Substitutions in an antibody Fv designed against YbeY

The starting design was an antibody Fv whose two variable domains lay across a long loop of the rRNA maturation RNase YbeY from an uncultured Desulfovibrio species. Nothing was tested at the bench, and all structures and effects on binding came from computation.

Target: MPQLRITRETTRLWRLPLDRRELARTLDIFCRVIAAQGRPLPESLTLRLADDGLSADADARVMGCPGPTNILTFPGDAGLPGELLLSLDTWERECRLYHQPPLRHLLRLLAHGMAHMAGLDHGSEMEALERACLRALPLSRESAPRAAG

Starting design: VH: DVQLQESGPSLVKPSQTLSLTCSVTGDSISLDGWSWIRKFPGNRLEYMGYVTEKGKTGYNPSLKSRISITRDTSKNQYYLDLNSVTTEDTATYYCANVEGSYWGQGTLVTVSA VL: DIVLTQSPATLSVTPGNSVSLSCRASQSVSWYLHWYQQKSHESPRLLIKYASIRMSGIPSRFSGSGSGTDFTLSINSVETEDFGMYFCQQSQSNPATFGGGTKLEIK

Structure prediction before any mutation:
């Protein structure tokens, strides 16, 4: 299992519907699903929580990852740490713009980033891994659907 | 397993500085943001301010020139200093993480001559 | 500052009945609205975050709804342990602010 680290690189402390410890547990579950399928994982993994300014500096188009621009995946290589960079501003904007429940959208982005971390590209294999990761999570804790969702 | 404990004086005289400590166990304070909240007589809650894991602070404007929140990562503690107190600062003071999932037990501070 | 107005100020209920507590914001807080319970001599306890997400360990009889300016905390089949103060809190804008509270008391 990778050594997990979560860093908050923004002054917006409580934007996400999961705290640092909940995020770490979520990523640990996803890592266990990936490992159970025999897929590669880095020795260490960092989730970086940032605003749009920091995410823009990391330009996902240059890295060749066509997935959501709200999360960037740097898979790491040969002893290098893996990194996920989540833009809190973009996540929030997408929740509002596309009427997505905040927690569901967050979990979907994390699962998507982890599928890239495991070496997958878009397609049925990635979708299957994403679903497996999400199914492994505890039952939803949302008490009622949001009006926007 | 994260636990917070407020400590400090229970009685402070008007015009003095109220100084409180929050001791945190079960987690490193350098990894999260931490806040101070107070509850006045009559059950009104006020969010006083916070310090981030990067050491940046955000203060309630109503307290702006009187409040300071600092931390000592080597002791795993963070602090509240509130200057020039009056009897209107009498309240129960709580430390909490900024997400509100972990709270100290609260400490009553009375400001009285 | 964003003002949160809670109503009613006091709600008397017989255990087993259901209740709804209202929180209205002076301007939109989107989904950044949280509900706390505080019983006598205890610290606040976060029940619902982000309008509708129940915290781990909170009974399913608690639920939250709303967005923007109008929010509701619902308690189905109130139990005797539920009596106490309930506060809403917004985190959309600095400073974060709390509502004035609703006291839930036994009839």
């Amino acid at each position: 299992m990778p050594q997990l680290r979560i860093t908050r690189e923004t002054t917006r402390l409580w934007r996400l519907p999961l705290d640092r410890r909940e995020l770490a547990r979520t990523l640990d579950i996803f890592c266990r699903v990936i490992a159970a399928q025999g897929r590669p994982l880095p020795e260490s993994l960092t989730l970086r929580l940032a605003d749009d300014g920091l995410s823009a500096d990391a330009d996902a188009r240059v890295m060749g990852c066509p997935g959501p621009t709200n999360i960037l995946t740097f898979p790491g290589d040969a002893g290098l740490p893996g990194e996920l960079l989540l833009s809190l501003d973009t996540w929030e904007r997408e929740c509002r713009l596309y009427h997505q429940p905040p927690l569901r959208h967050l979990l979907r982005l994390l699962a998507h980033g982890m599928a890239h971390m495991a070496g997958l590209d878009h397609g049925s294999e990635m979708e299957a891994l994403e679903r497996a990761c999400l199914r492994a999570l505890p039952l939803s804790r949302e008490s009622a659907p949001r009006a926007a969702g | 397993d994260v636990q917070l404990q407020e400590s400090g004086p229970s009685l402070v005289k008007p015009s003095q500085t109220l100084s409180l400590t929050c001791s945190v166990t079960g987690d490193s304070i350098s990894l999260d943001g931490w806040s101070w909240i107070r509850k006045f007589p009559g059950n009104r809650l006020e969010y006083m301010g916070y310090v981030t894991e990067k050491g940046k602070t955000g203060y309630n404007p109503s307290l702006k020139s009187r409040i300071s929140i600092t931390r000592d990562t080597s002791k795993n503690q963070y602090y509240l200093d509130l200057n020039s107190v009056t009897t209107e600062d009498t309240a129960t003071y709580y430390c909490a993480n900024v997400e509100g999932s972990y709270w100290g037990q609260g400490t009553l501070v009375t400001v009285s001559a | 500052d964003i003002v949160l107005t809670q109503s009613p100020a006091t709600l008397s209920v017989t255990p087993g009945n259901s209740v709804s507590l209202s929180c209205r914001a002076s301007q939109s807080v989107s989904w950044y609205l949280h509900w706390y319970q505080q019983k006598s001599h205890e610290s606040p306890r976060l029940l619902i975050k982000y309008a509708s997400i129940r915290m781990s360990g909170i009974p399913s009889r608690f639920s939250g709804s709303g967005s923007g300016t109008d929010f509701t905390l619902s308690i189905n089949s109130v139990e005797t342990e539920d009596f106490g103060m309930y506060f809403c809190q917004q985190s959309q804008s600095n400073p974060a602010t709390f509502g004035g509270g609703t006291k839930l008391e036994i009839k």

Binder residues carry the prefix H: (heavy) or L: (light), numbered sequentially along each chain; unprefixed residues belong to the target. Both chains surrounded W14 in the target loop. Acidic heavy-chain residues paired with R8 on the preceding strand and with R20 and R21 on the following helix, while the light chain followed the loop backbone and reached the helix bearing E92 and R96. Each mutant was compared with the template, the best design up to that point.

1. Substituting A to P at position L:96 improved predicted binding, and this mutant became the template. Both residues lay against W14 from CDR-L3. Proline may have offered the indole more nonpolar surface while stiffening the binder's loop.

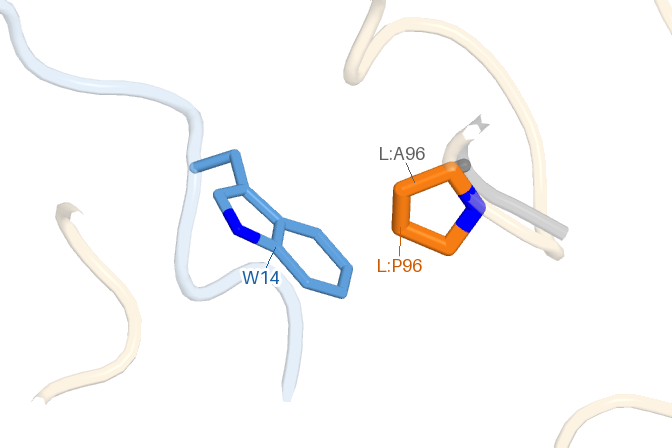
A to P at L:96 beside W14, with the old side chain gray, the new one orange and target residues blue. Only one of the repeated predictions is pictured each time, with dashes for its possible hydrogen bonds; only those that persist from model to model count as bonds in the text.

2. With E to S at H:99 and Y to E at L:50, computed binding went down sharply. H:E99 had formed a salt bridge with R8, and L:Y50 had lain along W14 to P17, hydrogen-bonding to the backbone. The mutant could not be placed reliably, and the two effects could not be separated.

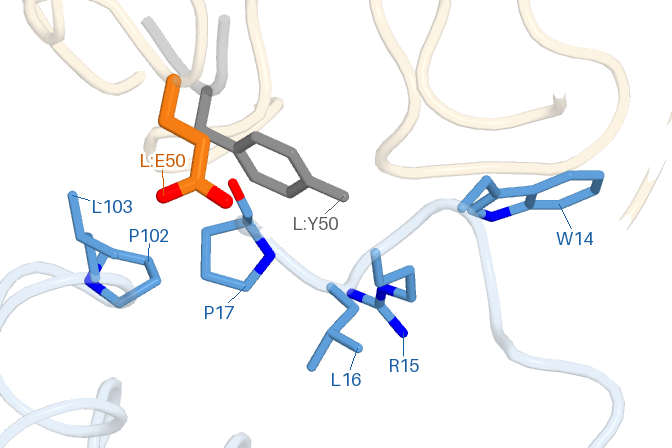
Y to E at L:50, with W14, R15, L16 and P17.

3. Combining K to A at L:49 with Y to W at L:50 greatly reduced predicted binding. The framework lysine had bonded to the P17 backbone and paired with E22, neither of which an alanine side chain can do. Tryptophan also lacks the tyrosine hydroxyl, but with no dependable model of the complex, the cause stayed open.

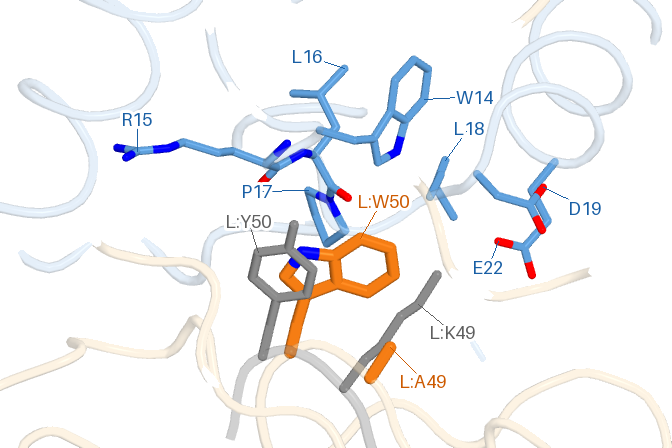
Y to W at L:50 and K to A at L:49, near W14, P17 and E22.

4. The next mutant carried D to M at H:32, S to N at H:101, K to Y at L:49 and S to H at L:52, and computed binding fell steeply. In the template, H:D32 paired with R8 and R20, L:K49 paired with E22, L:S52 bonded to S143, and H:S101 grazed D19. Removing two charged partners was a plausible cause, although the mutant's position was too uncertain to tell.

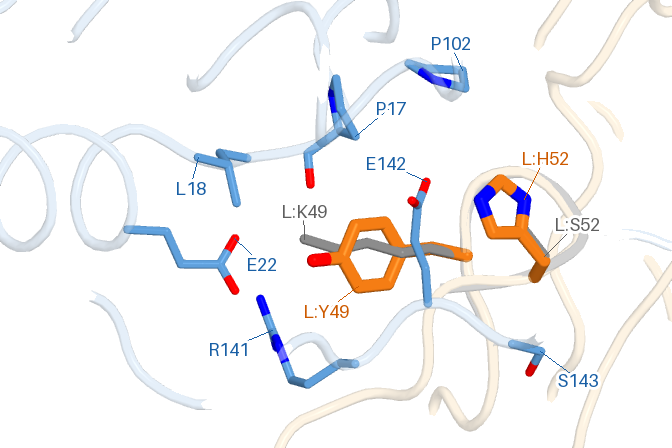
K to Y at L:49 and S to H at L:52, laid onto the earlier design's pose, near P17, E22 and S143.

5. Changing D to G at position H:27 strongly reduced predicted binding. This CDR-H1 aspartate had formed salt bridges with both R20 and R21, and no credible arrangement emerged without it. As the substitution stood alone, it suggested that the carboxylate anchored this basic patch, though glycine may also have loosened the loop.

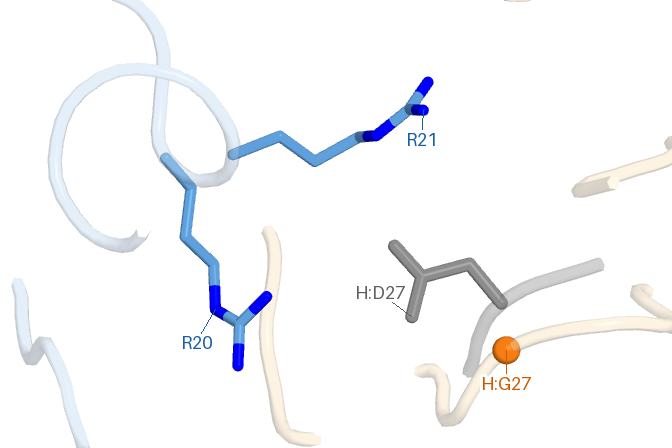
D to G at H:27, with R20 and R21.

6. After Y to N at H:50 and Y to W at H:102, computed binding went down. Position H:102 touched R21 with either ring, whereas the smaller, polar asparagine lost the tyrosine's contacts with L13 and W14. The H:V98 backbone bond to W14 and the H:V2 contact with R21 also disappeared. Uncovering the hydrophobic pair seemed the likelier cost.

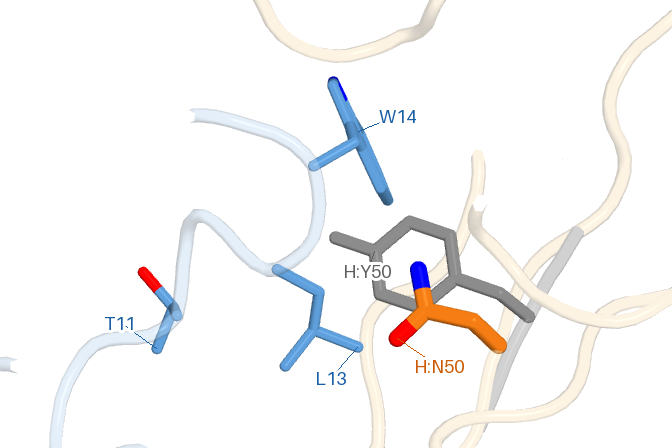
Y to N at H:50, near T11, L13 and W14.

7. Pairing D to Q at H:27 with S to I at L:91 left predicted binding much reduced. Glutamine removed the charge that had met R20 and R21, and isoleucine added branched bulk where serine had touched W14. The binding mode was unresolved, but the earlier glycine mutant suggested that the lost charge could have sufficed.

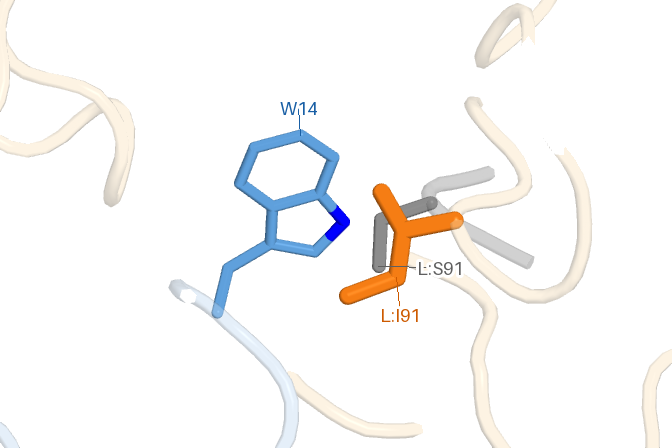
S to I at L:91, beside W14.

8. For E to S at H:53 together with E to F at H:99, computed binding dropped heavily. Both glutamates had formed salt bridges with R8, so the arginine lost two acidic partners at once. No trustworthy complex was obtained to show which mattered more.

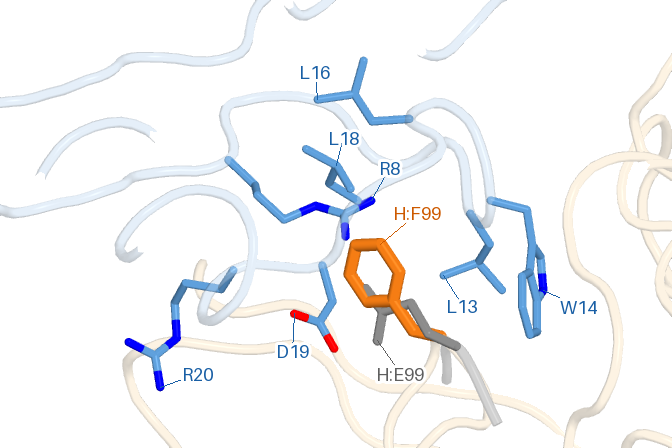
E to F at H:99, near R8, W14, D19 and R20.

9. Substituting Y to V at position L:50 left predicted binding essentially unchanged, and the template was retained. Valine gave up the hydrogen bonds to the W14 and L16 backbones and rested against P17 and P102, while three other binder contacts with W14 vanished. The contacts did not explain this tolerance. The tyrosine nevertheless appeared replaceable, so its absence alone was unlikely to account for mutants 2 and 3.

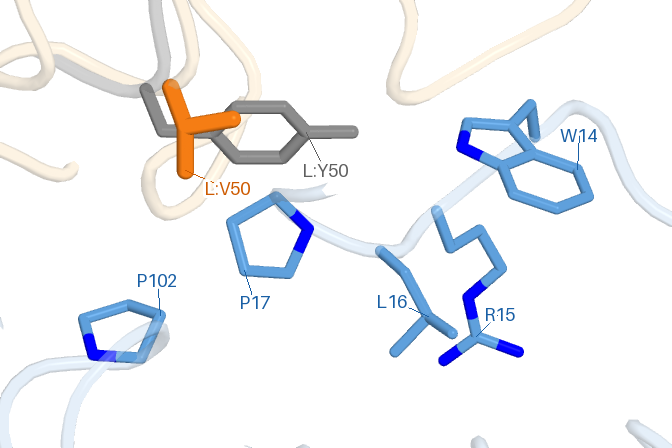
Y to V at L:50, with W14, L16, P17 and P102.

10. With D to E at H:27, L to M at H:31, G to E at H:33 and K to M at L:49, computed binding went far down. H:27 kept its charge but was lengthened, H:31 had adjoined R20, and H:33 gained a side chain close to R8. Methionine could not replace the lysine's salt bridge with E22. The model found no convincing placement, and no substitution could be singled out.

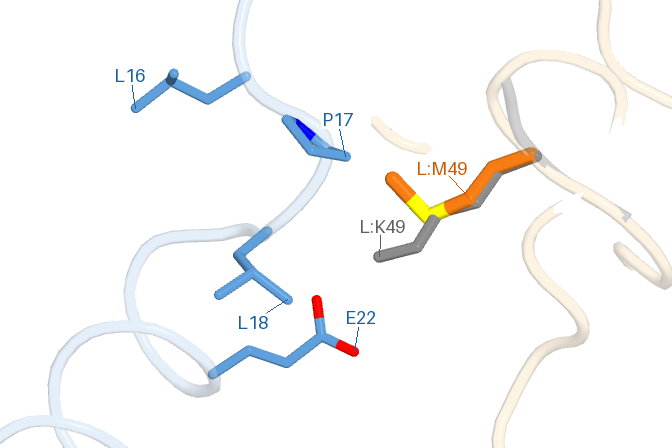
K to M at L:49, laid onto the earlier design's pose, near P17 and E22.

11. Changing E to L at position H:99 reduced predicted binding severely. The CDR-H3 glutamate had paired with R8 and touched D19; with leucine, the Fv had no well-defined position. This isolated result implied that the template needed the acid here, consistent with the serine and phenylalanine mutants.

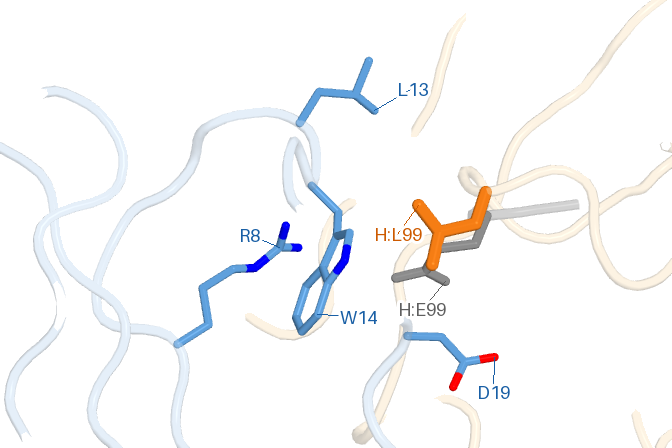
E to L at H:99, near R8, L13, W14 and D19.

12. With S to K at H:101 and N to D at L:94, computed binding went up, and both were carried forward. Where serine had only brushed D19, the longer, positive lysine formed a salt bridge. L:94 made no lasting contact in either form, making the lysine the likelier contributor, though it was not tested alone. Elsewhere, H:G26 gained a backbone bond to R21 and H:D32 lost R20.

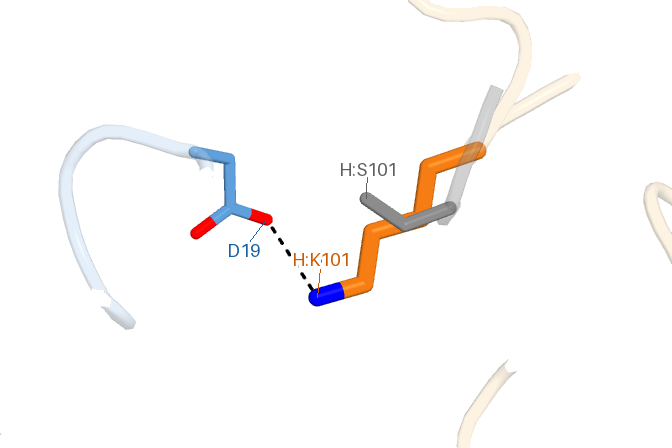
S to K at H:101, with D19.

13. Substituting G to E at position H:26 made no appreciable difference to predicted binding, and the template stood. Both residues bonded to R21 through their backbone. The added carboxylate formed no salt bridge, which probably explained its lack of effect.

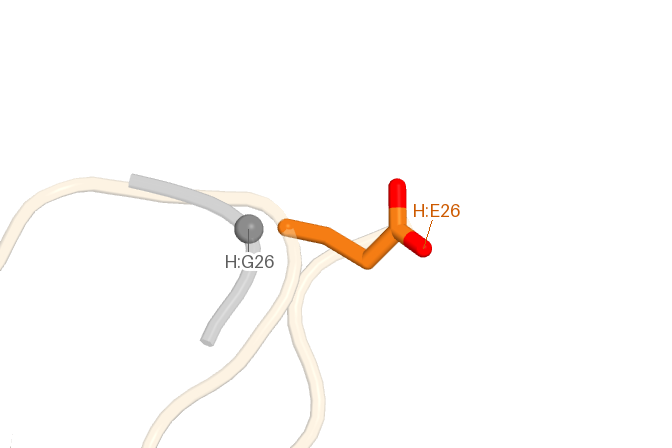
G to E at H:26, with no target residue close enough to be drawn.

14. Introducing E to N at H:53, V to T at H:98, S to T at L:91 and Q to E at L:92 improved predicted binding and gave a new template. H:N53 exchanged the salt bridge with R8 for a hydrogen bond to its backbone. H:T98 kept L13 but not W14, and L:T91 made no persistent contact. L:E92 paired with R96 despite approaching the like-charged target E92, and H:D32 regained R20. The gain could not be apportioned, but H:53 evidently did not require an acid.

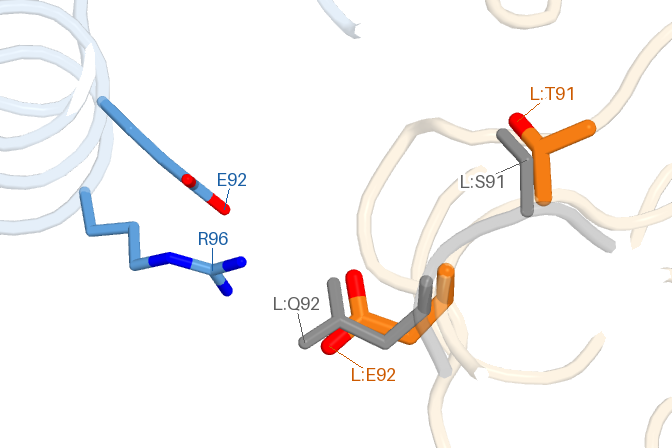
Q to E at L:92 and S to T at L:91, with target residues E92 and R96.

15. On changing L to E at position H:31, computed binding went down. Glutamate still touched R20 and added a salt bridge with R5, but H:D27 lost its bridge with R21 and L:K49 approached the like-charged R141. The new ion pair may have come at the expense of a more valuable one.

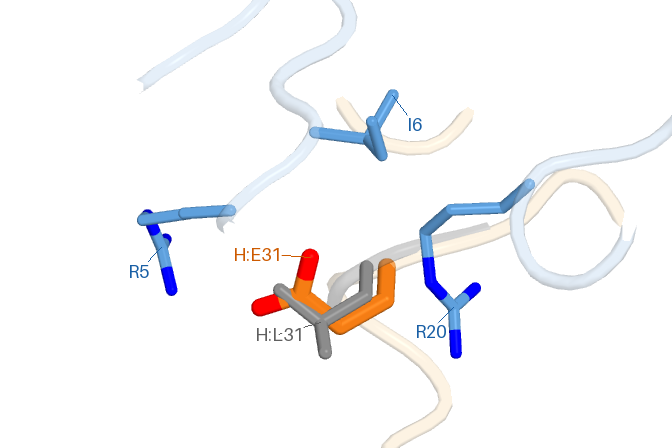
L to E at H:31, with R5, I6 and R20.

16. With N to H at H:53 and P to H at L:95, predicted binding was improved, and both entered the template. H:H53 kept the contacts with R8, added a hydrogen bond to the T10 backbone and lay against T11, plausibly because imidazole combines polar nitrogens with a flat face. Heavy-chain contacts with L13 and W14 also returned, although H:D32 again lost R20. L:95 stayed clear of the target, which pointed to H:53 without isolating it.

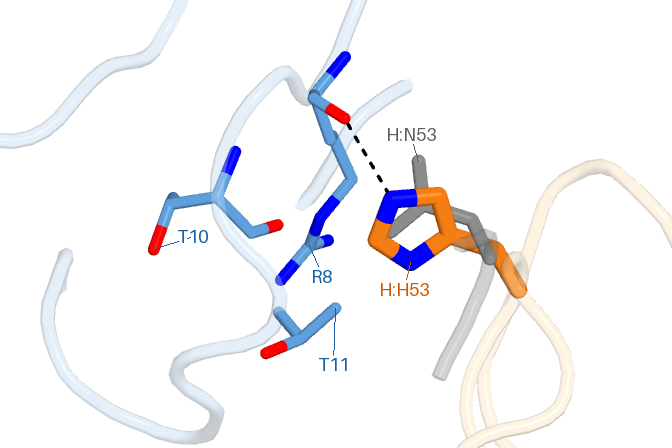
N to H at H:53, with R8, T10 and T11.

17. Combining H to L at H:53, I to V at L:48, S to D at L:52 and T to V at L:91 reduced predicted binding. Leucine still touched R8 but could not hydrogen-bond to the target backbone. L:48 and L:52 lost contact with S143, and L:V91 left W14 and only skimmed R15. H:E99 also came close to the acidic D19 and E22. The cost was probably shared among these changes.

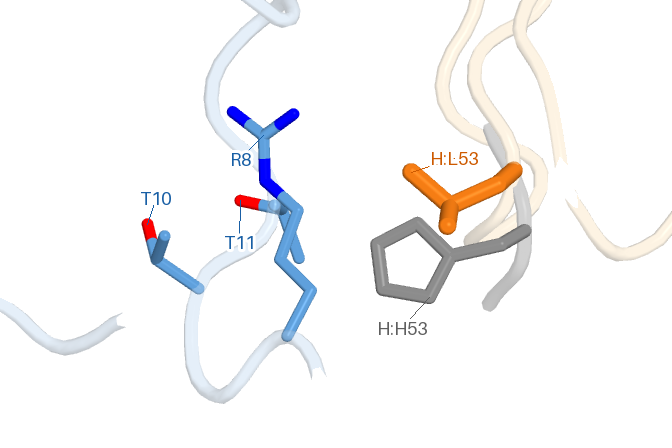
H to L at H:53, with R8, T10 and T11.

Mutant 16 was the best design overall, with a confidently modelled interface and far better predicted binding than the start. It carried H:H53, H:T98, H:K101, L:T91, L:E92, L:D94, L:H95 and L:P96.

Final design: VH: DVQLQESGPSLVKPSQTLSLTCSVTGDSISLDGWSWIRKFPGNRLEYMGYVTHKGKTGYNPSLKSRISITRDTSKNQYYLDLNSVTTEDTATYYCANTEGKYWGQGTLVTVSA VL: DIVLTQSPATLSVTPGNSVSLSCRASQSVSWYLHWYQQKSHESPRLLIKYASIRMSGIPSRFSGSGSGTDFTLSINSVETEDFGMYFCQQTESDHPTFGGGTKLEIK

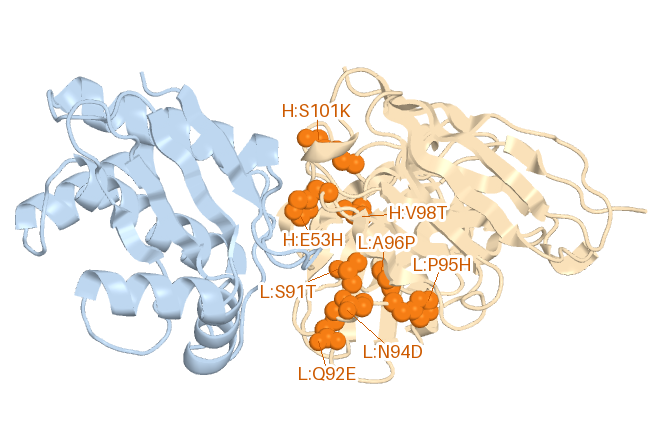
The whole final complex, with the target pale blue, the binder pale orange and side chains that differ from the start as orange spheres.

Overall, the predictions favored enclosing L13 and W14 with an aromatic ring at H:50 and proline at L:96, supported by threonines at H:98 and L:91. Around this center they favored matched charges: aspartate at H:27 for R20 and R21 and, on evidence from combined substitutions, lysines at H:101 for D19 and L:49 for E22. H:53 suited a side chain able to hydrogen-bond to the target backbone, with histidine in the best design, while L:50 accepted valine as well as tyrosine. The clearest things to avoid were removing the acid at H:27 or at H:99, although the latter held no steady contact in the final model. Extra acids in CDR-H1 brought no predicted benefit, being neutral at H:26 and unfavorable at H:31.